A phenylalanine in a surface loop was the only aromatic residue at the site this nanobody covered, a patch of hydrophobic, polar and charged side chains. The target was the ferredoxin subunit of a non-heme iron oxygenase from Betaproteobacteria. Every structure and outcome described here was computed, and none was measured.

Target sequence: MNTNWTDLMPLTDSFEGEVVRVELANKNLAIYQINGKVYCTDNQCTHGNALLSDGVIDGYEIECPFHQGRFDIRDGRVMCDPAEKALKSYPILIKEDRIWVDLN

Starting nanobody: EVQLVESGGGLVQPGGSLRLSCAASGFEIDDILMSWVRQAPGKGLEWVSYIYGEEGAINYADSVKGRFTISRDNSKNTLYLQMNSLRAEDTASYYCARGFDRKGKFGVWGQGTLVTVSS

Here is the predicted structure of the unmutated complex.
């Protein structure tokens, strides 16, 4: 089940209440730490040409920096207008001081 | 209702030992990231150690490796920091925090417990 884990970044570069960008060859990902847990979504806002890593975290919601659309970080679902399409979210695993993701 | 309460600080001579405790209420610590951080007088926050997940993945800042040991007792919902071979530069207020927090604004922190290492 976990044979397709991709190594993303050191855990020590992820901080409570913050979001960081990780760029892979064909993916741009946002990594969040909220209430002691790490989450991962696509980094591009589904409503506009903005990066969520430039946005504002409020509880479990990430607000797009240009259009104020909000998404739930835990599963990517839309929380308010103008966002209409969910973000893709990805399972993560912490091992050997690093964050790993399942890009399935 | 979410709260962290540190205890166990005090005055100790160089080379001595202290054990800090951090009692958590309002959430479980058994599968999340929990950290110890410290702040020396007049300085910024310095991360000390973390424990993460059910398996208890652990790491330490280089300045404390081999001298400090993080642990937890999930049945008591309590985090610990065993500090051995204490040095003057370990003098600080020690805080436990939920998550890997470097700013202290958005996470859950205790009130801190003062450790003073002096002859």
């Amino acid at each position: 089940m976990n044979t397709n884990w991709t190594d993303l970044m050191p855990l020590t570069d992820s901080f409570e209440g913050e979001v960081v960008r990780v760029e892979l060859a064909n993916k741009n990902l946002a990594i969040y730490q909220i209430n002691g847990k790490v989450y991962c979504t696509d980094n591009q806002c589904t409503h506009g040409n903005a990066l969520l890593s430039d946005g504002v975290i409020d509880g479990y919601e990430i607000e797009c920096p240009f259009h104020q659309g909000r998404f739930d970080i835990r599963d990517g679902r839309v929380m308010c207008d103008p966002a209409e399409k969910a973000l893709k979210s990805y399972p993560i695993l912490i091992k050997e001081d690093r964050i790993w993701v399942d890009l399935n | 209702e979410v709260q962290l309460v540190e205890s166990g600080g005090g005055l100790v001579q160089p080379g001595g030992s202290l054990r800090l405790s951090c009692a958590a209420s309002g959430f479980e610590i058994d599968d999340i990231l929990m950290s110890w951080v410290r702040q020396a007088p007049g300085k910024g926050l310095e991360w000390v150690s973390y424990i993460y997940g059910e398996e208890g993945a652990i790491n330490y800042a280089d300045s404390v490796k081999g001298r400090f040991t993080i642990s937890r007792d999930n049945s008591k919902n309590t985090l610990y920091l065993q500090m051995n071979s204490l040095r003057a530069e370990d003098t600080a207020s020690y805080y436990c925090a939920r998550g890997f927090d470097r700013k202290g604004k958005f996470g859950v922190w205790g009130q801190g417990t003062l450790v003073t290492v002096s002859s």

Residues are numbered sequentially along each chain, without an antibody numbering scheme. Each variant was made from the best design so far, the baseline, and compared with it.

## Variant 1: I32S and G99N

The binder's I32, in CDR1, packed against target G36 and K37, while G99 in CDR3 grazed target E16, Q33 and G36. Replacing them with serine and asparagine produced a large predicted loss. No reliable pose emerged, so lost packing at 32 could not be distinguished from crowding at 99.

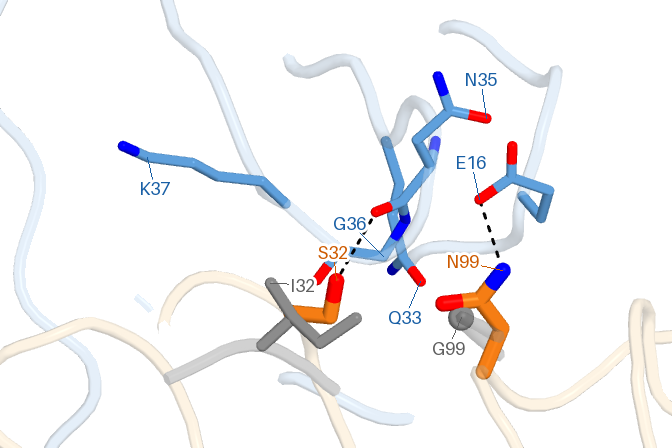
G99N and I32S near target E16, G36 and K37, with old side chains gray, new ones orange and target residues blue. Throughout, dashed lines are the polar contacts of just the one model drawn; some don't hold up in repeat predictions, and the text doesn't count them.

## Variant 2: D31I and R98I

Isoleucine replaced binder D31 in CDR1, which formed a salt bridge with target K37, and R98 in CDR3, which hydrogen-bonded to and packed against target N35. The pair was expected to hurt badly. The pose was uncertain, but isoleucine can supply neither polar interaction, a plausible cause.

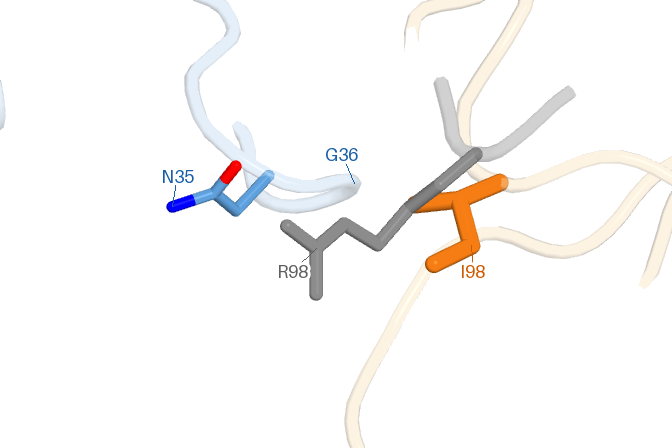
R98I beside target N35 and G36.

## Variant 3: F106H

The binder's F106, in CDR3, only brushed target E16 and G17. Histidine here was predicted to be helpful, and the variant became the baseline. H106 made no lasting contact with the target, so the contacts did not explain the gain.

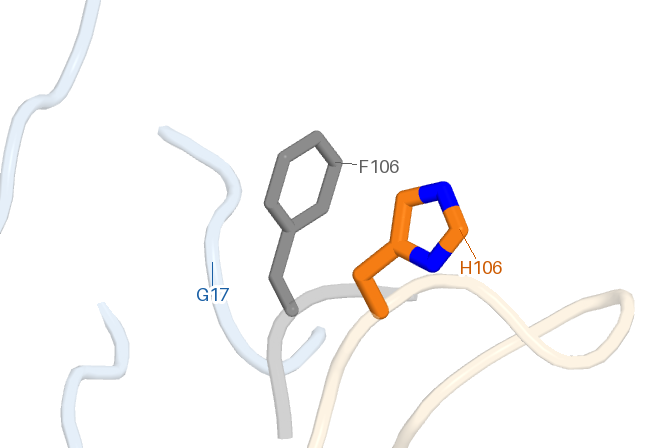
F106H near target G17.

## Variant 4: Y52N and R102E

In CDR2, binder Y52 rested on target I94; in CDR3, R102 lay against target F15 and formed a salt bridge with E18. With asparagine and glutamate in their places, the variant was expected to be a much weaker binder. It could not be placed with confidence. Glutamate would probably repel E18, though losing the tyrosine ring may also have mattered.

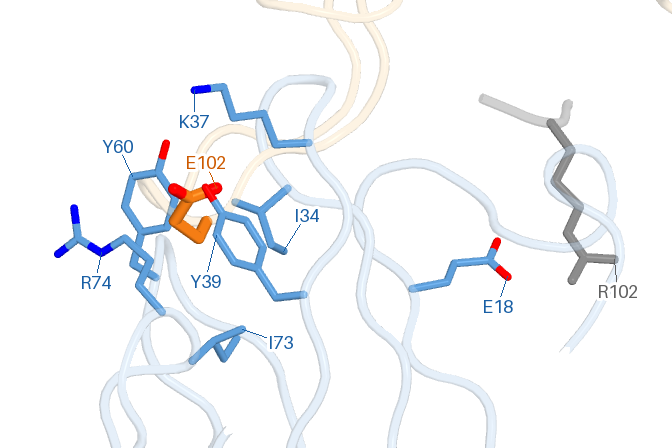
R102E with target residues including E18, the variant overlaid on the earlier design's pose.

## Variant 5: L33P

The binder's L33, in CDR1, packed against target L11 and G36, and its backbone hydrogen-bonded to that of G36. Proline was predicted to be very harmful and left no dependable pose. It lacks an amide hydrogen and restricts the backbone, so it probably disrupted the pairing with G36.

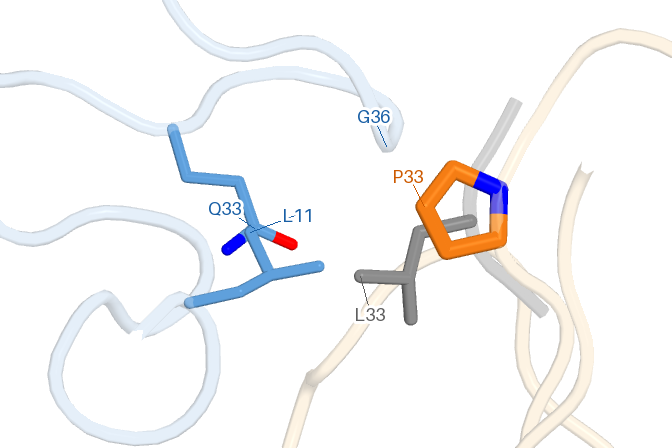
L33P beside target L11, Q33 and G36.

## Variant 6: R98F and G99P

Phenylalanine replaced binder R98, the partner of target N35, and proline replaced G99, which lightly touched target E16, Q33 and G36. The result was inferior by the score. F98 had no stable contact, while P99 packed against G36. Binder Y52 gained contacts with target K37 and V38, but I32 lost target K37, L33 lost L11, and F100 lost T12. The nanobody seemed to have shifted at the cost of its original packing.

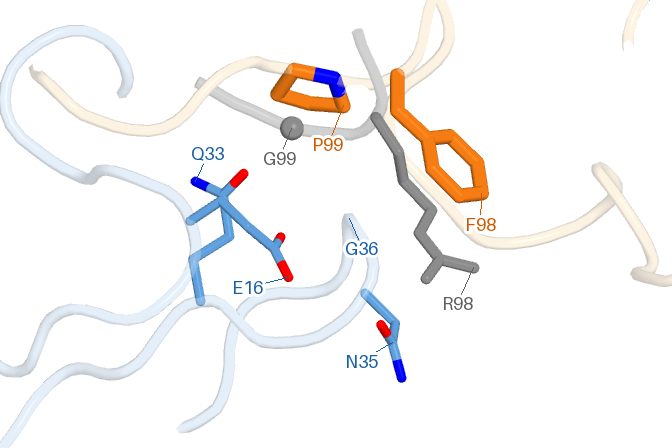
R98F and G99P near target E16, Q33, N35 and G36.

## Variant 7: N59Y and G99K

The binder's N59, in CDR2, touched and hydrogen-bonded to target D97, and G99 sat close to target E16, Q33 and G36. Tyrosine and lysine at these positions brought a large predicted loss, with no trustworthy pose. Either larger side chain might have crowded the interface.

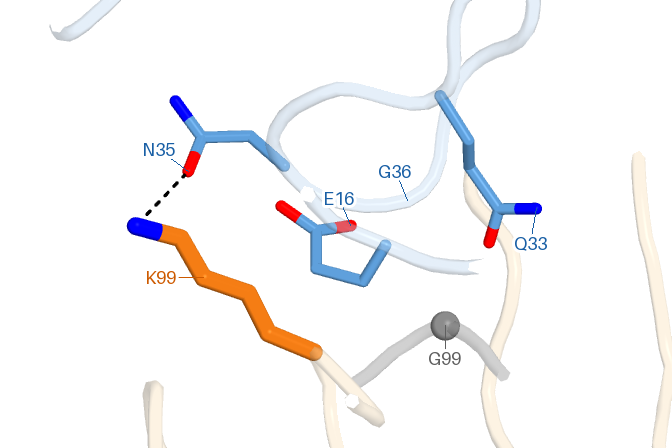
G99K near target E16, Q33, N35 and G36.

## Variant 8: I32S

Serine alone now replaced binder I32, which lay against target G36 and K37. The change was expected to hurt. S32 kept only the G36 contact, and the salt bridges from binder D31 to target K37 and from R102 to target E18 disappeared. Isoleucine probably steadied the pose by packing along the lysine. The loss was smaller than in variant 1, suggesting that G99N had added harm there.

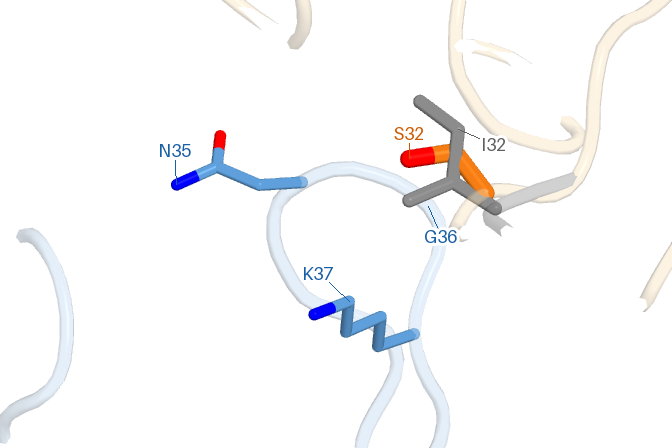
I32S beside target N35, G36 and K37.

## Variant 9: R98L

Leucine replaced binder R98, which both touched and hydrogen-bonded to target N35. A weaker binder was predicted. L98 still packed against N35 but could not bond to it. The target's amide apparently favored a polar partner, consistent with the losses accompanying isoleucine and phenylalanine here.

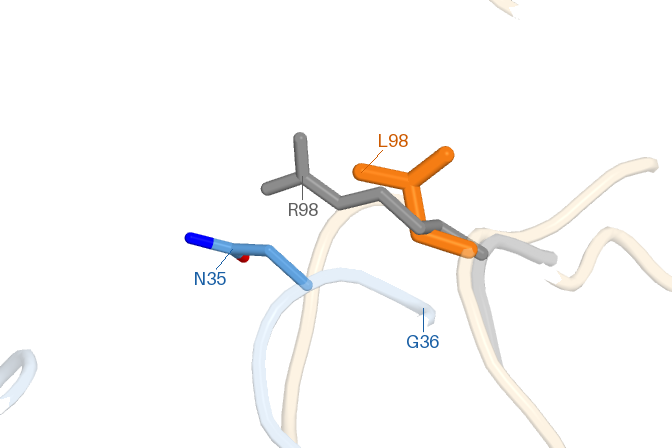
R98L beside target N35 and G36.

## Variant 10: G99T

The binder's G99, in slight contact with target E16, Q33 and G36, became threonine. This was predicted to be harmful. T99 packed against E16 and binder Y52 reached target V38, but neighboring F100 lost its backbone hydrogen bond to E16. Binder I32 and L33 also lost target K37 and L11, respectively, as in variant 6. Glycine's small size or flexibility probably let CDR3 sit close to the target.

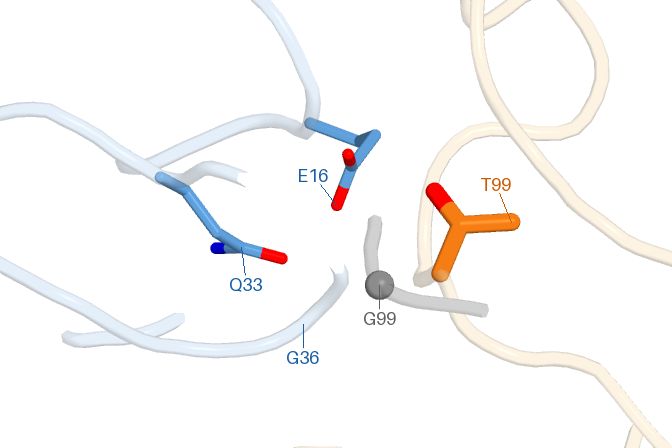
G99T near target E16, Q33 and G36.

## Variant 11: D31I and E55I

Isoleucine replaced binder D31, the charged partner of target K37, and E55, a CDR2 residue with no persistent target contact. Together they gave a predicted loss. I31 scarcely reached K37, I55 remained unengaged, and binder R102 lost its salt bridge with target E18. Removing the charge at 31 was the likelier cause, although it was not tested alone.

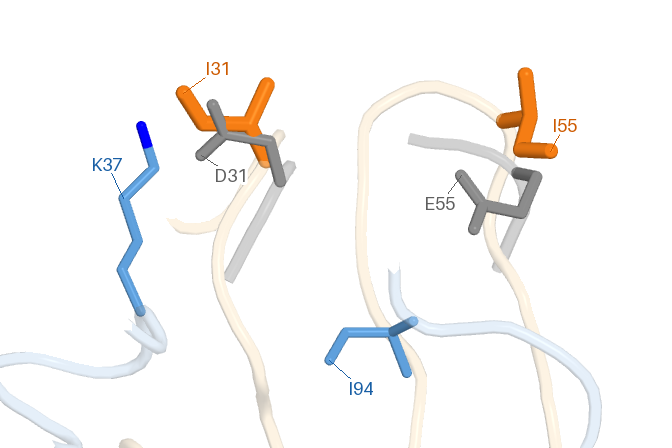
D31I and E55I with target K37 and I94.

## Variant 12: F100L and D101S

In CDR3, binder F100 packed against target L11, T12 and F15, with backbone hydrogen bonds to E16 and Q33, while D101 grazed E16. The variant carrying leucine and serine was superior by the score and became the baseline. L100 preserved all those contacts, so an aromatic ring appeared unnecessary, and S101 brushed F15. Removing a negative charge near E16 may have eased repulsion, but neither change could be credited separately.

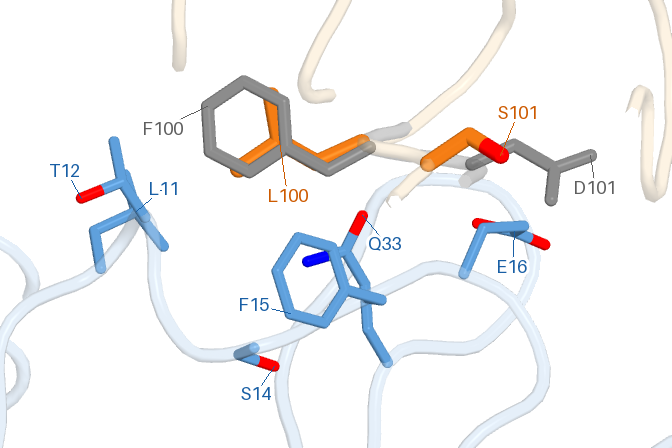
F100L and D101S near target L11, T12, F15, E16 and Q33.

## Variant 13: Y52M and R102L

Methionine replaced binder Y52, which touched target I94, and leucine replaced R102, which engaged target F15 and E18. The combination was expected to hurt. Both new residues kept the hydrophobic contacts, but the E18 salt bridge was gone; binder Y50 also lost target T12, and L100 lost F15. As in variant 4, the charge at 102 was a plausible factor that could not be separated from the change at 52.

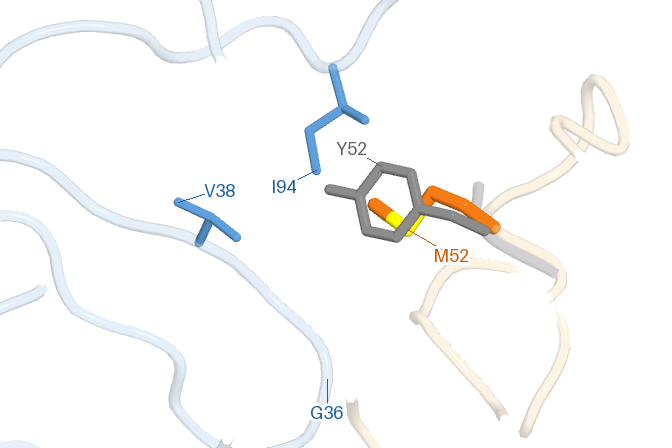
Y52M near target G36, V38 and I94.

## Variant 14: N59F

The binder's N59, which rested against target D97 in this baseline, became phenylalanine. The variant was expected to be a weaker binder. F59 packed against target E96 and D97, and binder R102 added packing with E18, but Y50 lost target T12 and L100 lost F15. A bulky ring probably suited this acidic loop poorly, which also fitted the result with tyrosine in variant 7.

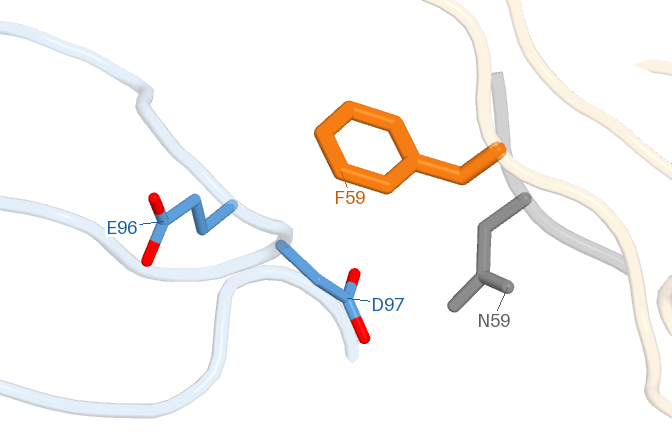
N59F beside target E96 and D97.

## Variant 15: L33I and Y50D

Isoleucine replaced binder L33, which contacted target L11 and G36. Aspartate replaced Y50 in CDR2, which packed against target L11 and T12 and hydrogen-bonded to D97. The predicted loss was large. I33 kept the backbone bond to G36 and exchanged L11 for Q33, whereas D50 made no consistent contact and binder L100 lost T12. Aspartate probably left L11 uncovered and placed a like charge near D97.

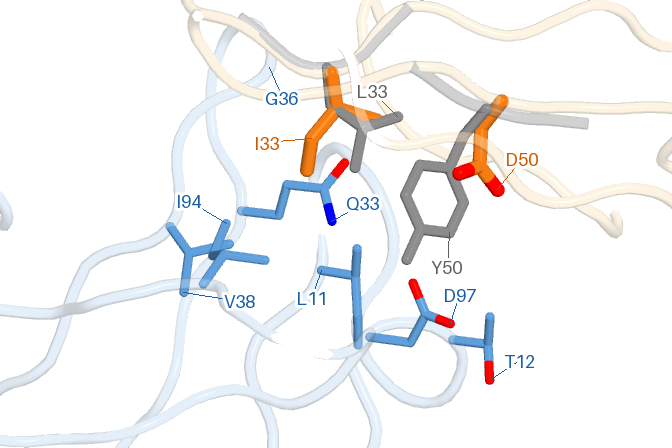
L33I and Y50D with target residues including L11, T12, G36 and D97.

## Variant 16: L33I and I58Y

Binder L33, lying against target L11 and G36, again became isoleucine, while I58 in CDR2, which skimmed target D97, became tyrosine. This pair gave a predicted gain and was kept. I33 retained its packing and backbone bond with G36 but lost L11, and Y58 still only skimmed D97. Binder Y52 now packed against L11 and hydrogen-bonded to the D97 backbone, perhaps explaining the gain. Neither change was isolated, but the tolerance of I33 pointed to Y50D as the main problem in variant 15.

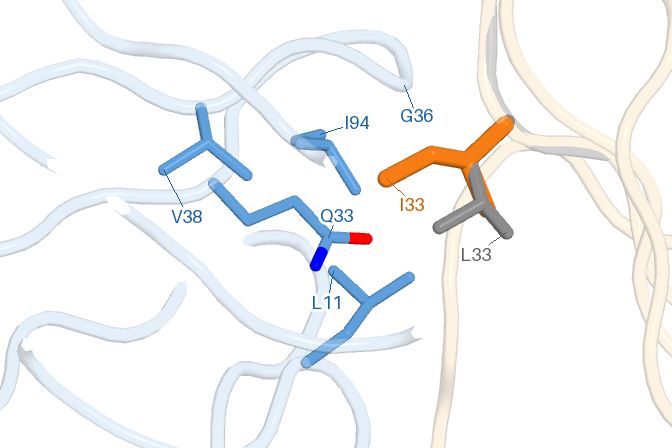
L33I near target L11, Q33, G36, V38 and I94.

## What the predictions favored

Variant 16 was the best design overall, carrying L33I, I58Y, F100L, D101S and F106H. It was far superior to the start by the score, and its interface was predicted with confidence.

Final nanobody: EVQLVESGGGLVQPGGSLRLSCAASGFEIDDIIMSWVRQAPGKGLEWVSYIYGEEGAYNYADSVKGRFTISRDNSKNTLYLQMNSLRAEDTASYYCARGLSRKGKHGVWGQGTLVTVSS

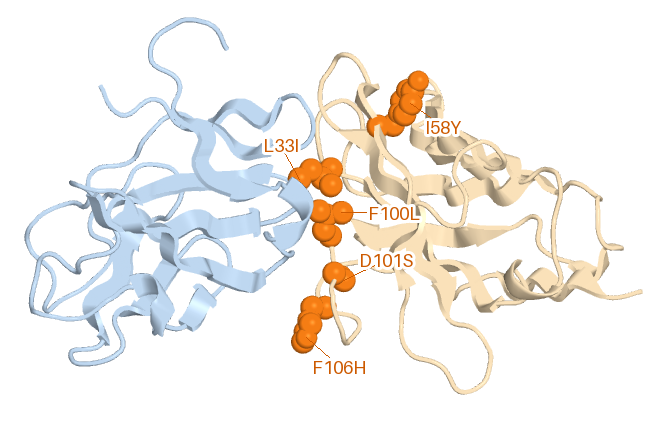
The final complex, with the target pale blue, the binder pale orange and side chains that differ from the start as orange spheres.

The predictions favored hydrophobic cover for target L11, supplied in the end by binder Y50, Y52 and L100. The tyrosines also hydrogen-bonded to target D97, alongside the small polar N59, and Y52 covered I94. Around this core they favored complementary partners: an acid at binder 31 and isoleucine at 32 for target K37, arginine at 98 for N35, and arginine at 102 for F15 and E18. Evidence for positions 31, 50, 52 and 102 came only from paired changes.

Backbone hydrogen bonds from binder 33 to target G36, and from 100 to E16 and Q33, persisted with leucine or isoleucine at 33 and phenylalanine or leucine at 100. The predictions argued against proline at 33, replacing glycine at 99, aromatic rings at 59, hydrophobic substitutes for the charged contact residues, and acids facing target E18 or D97.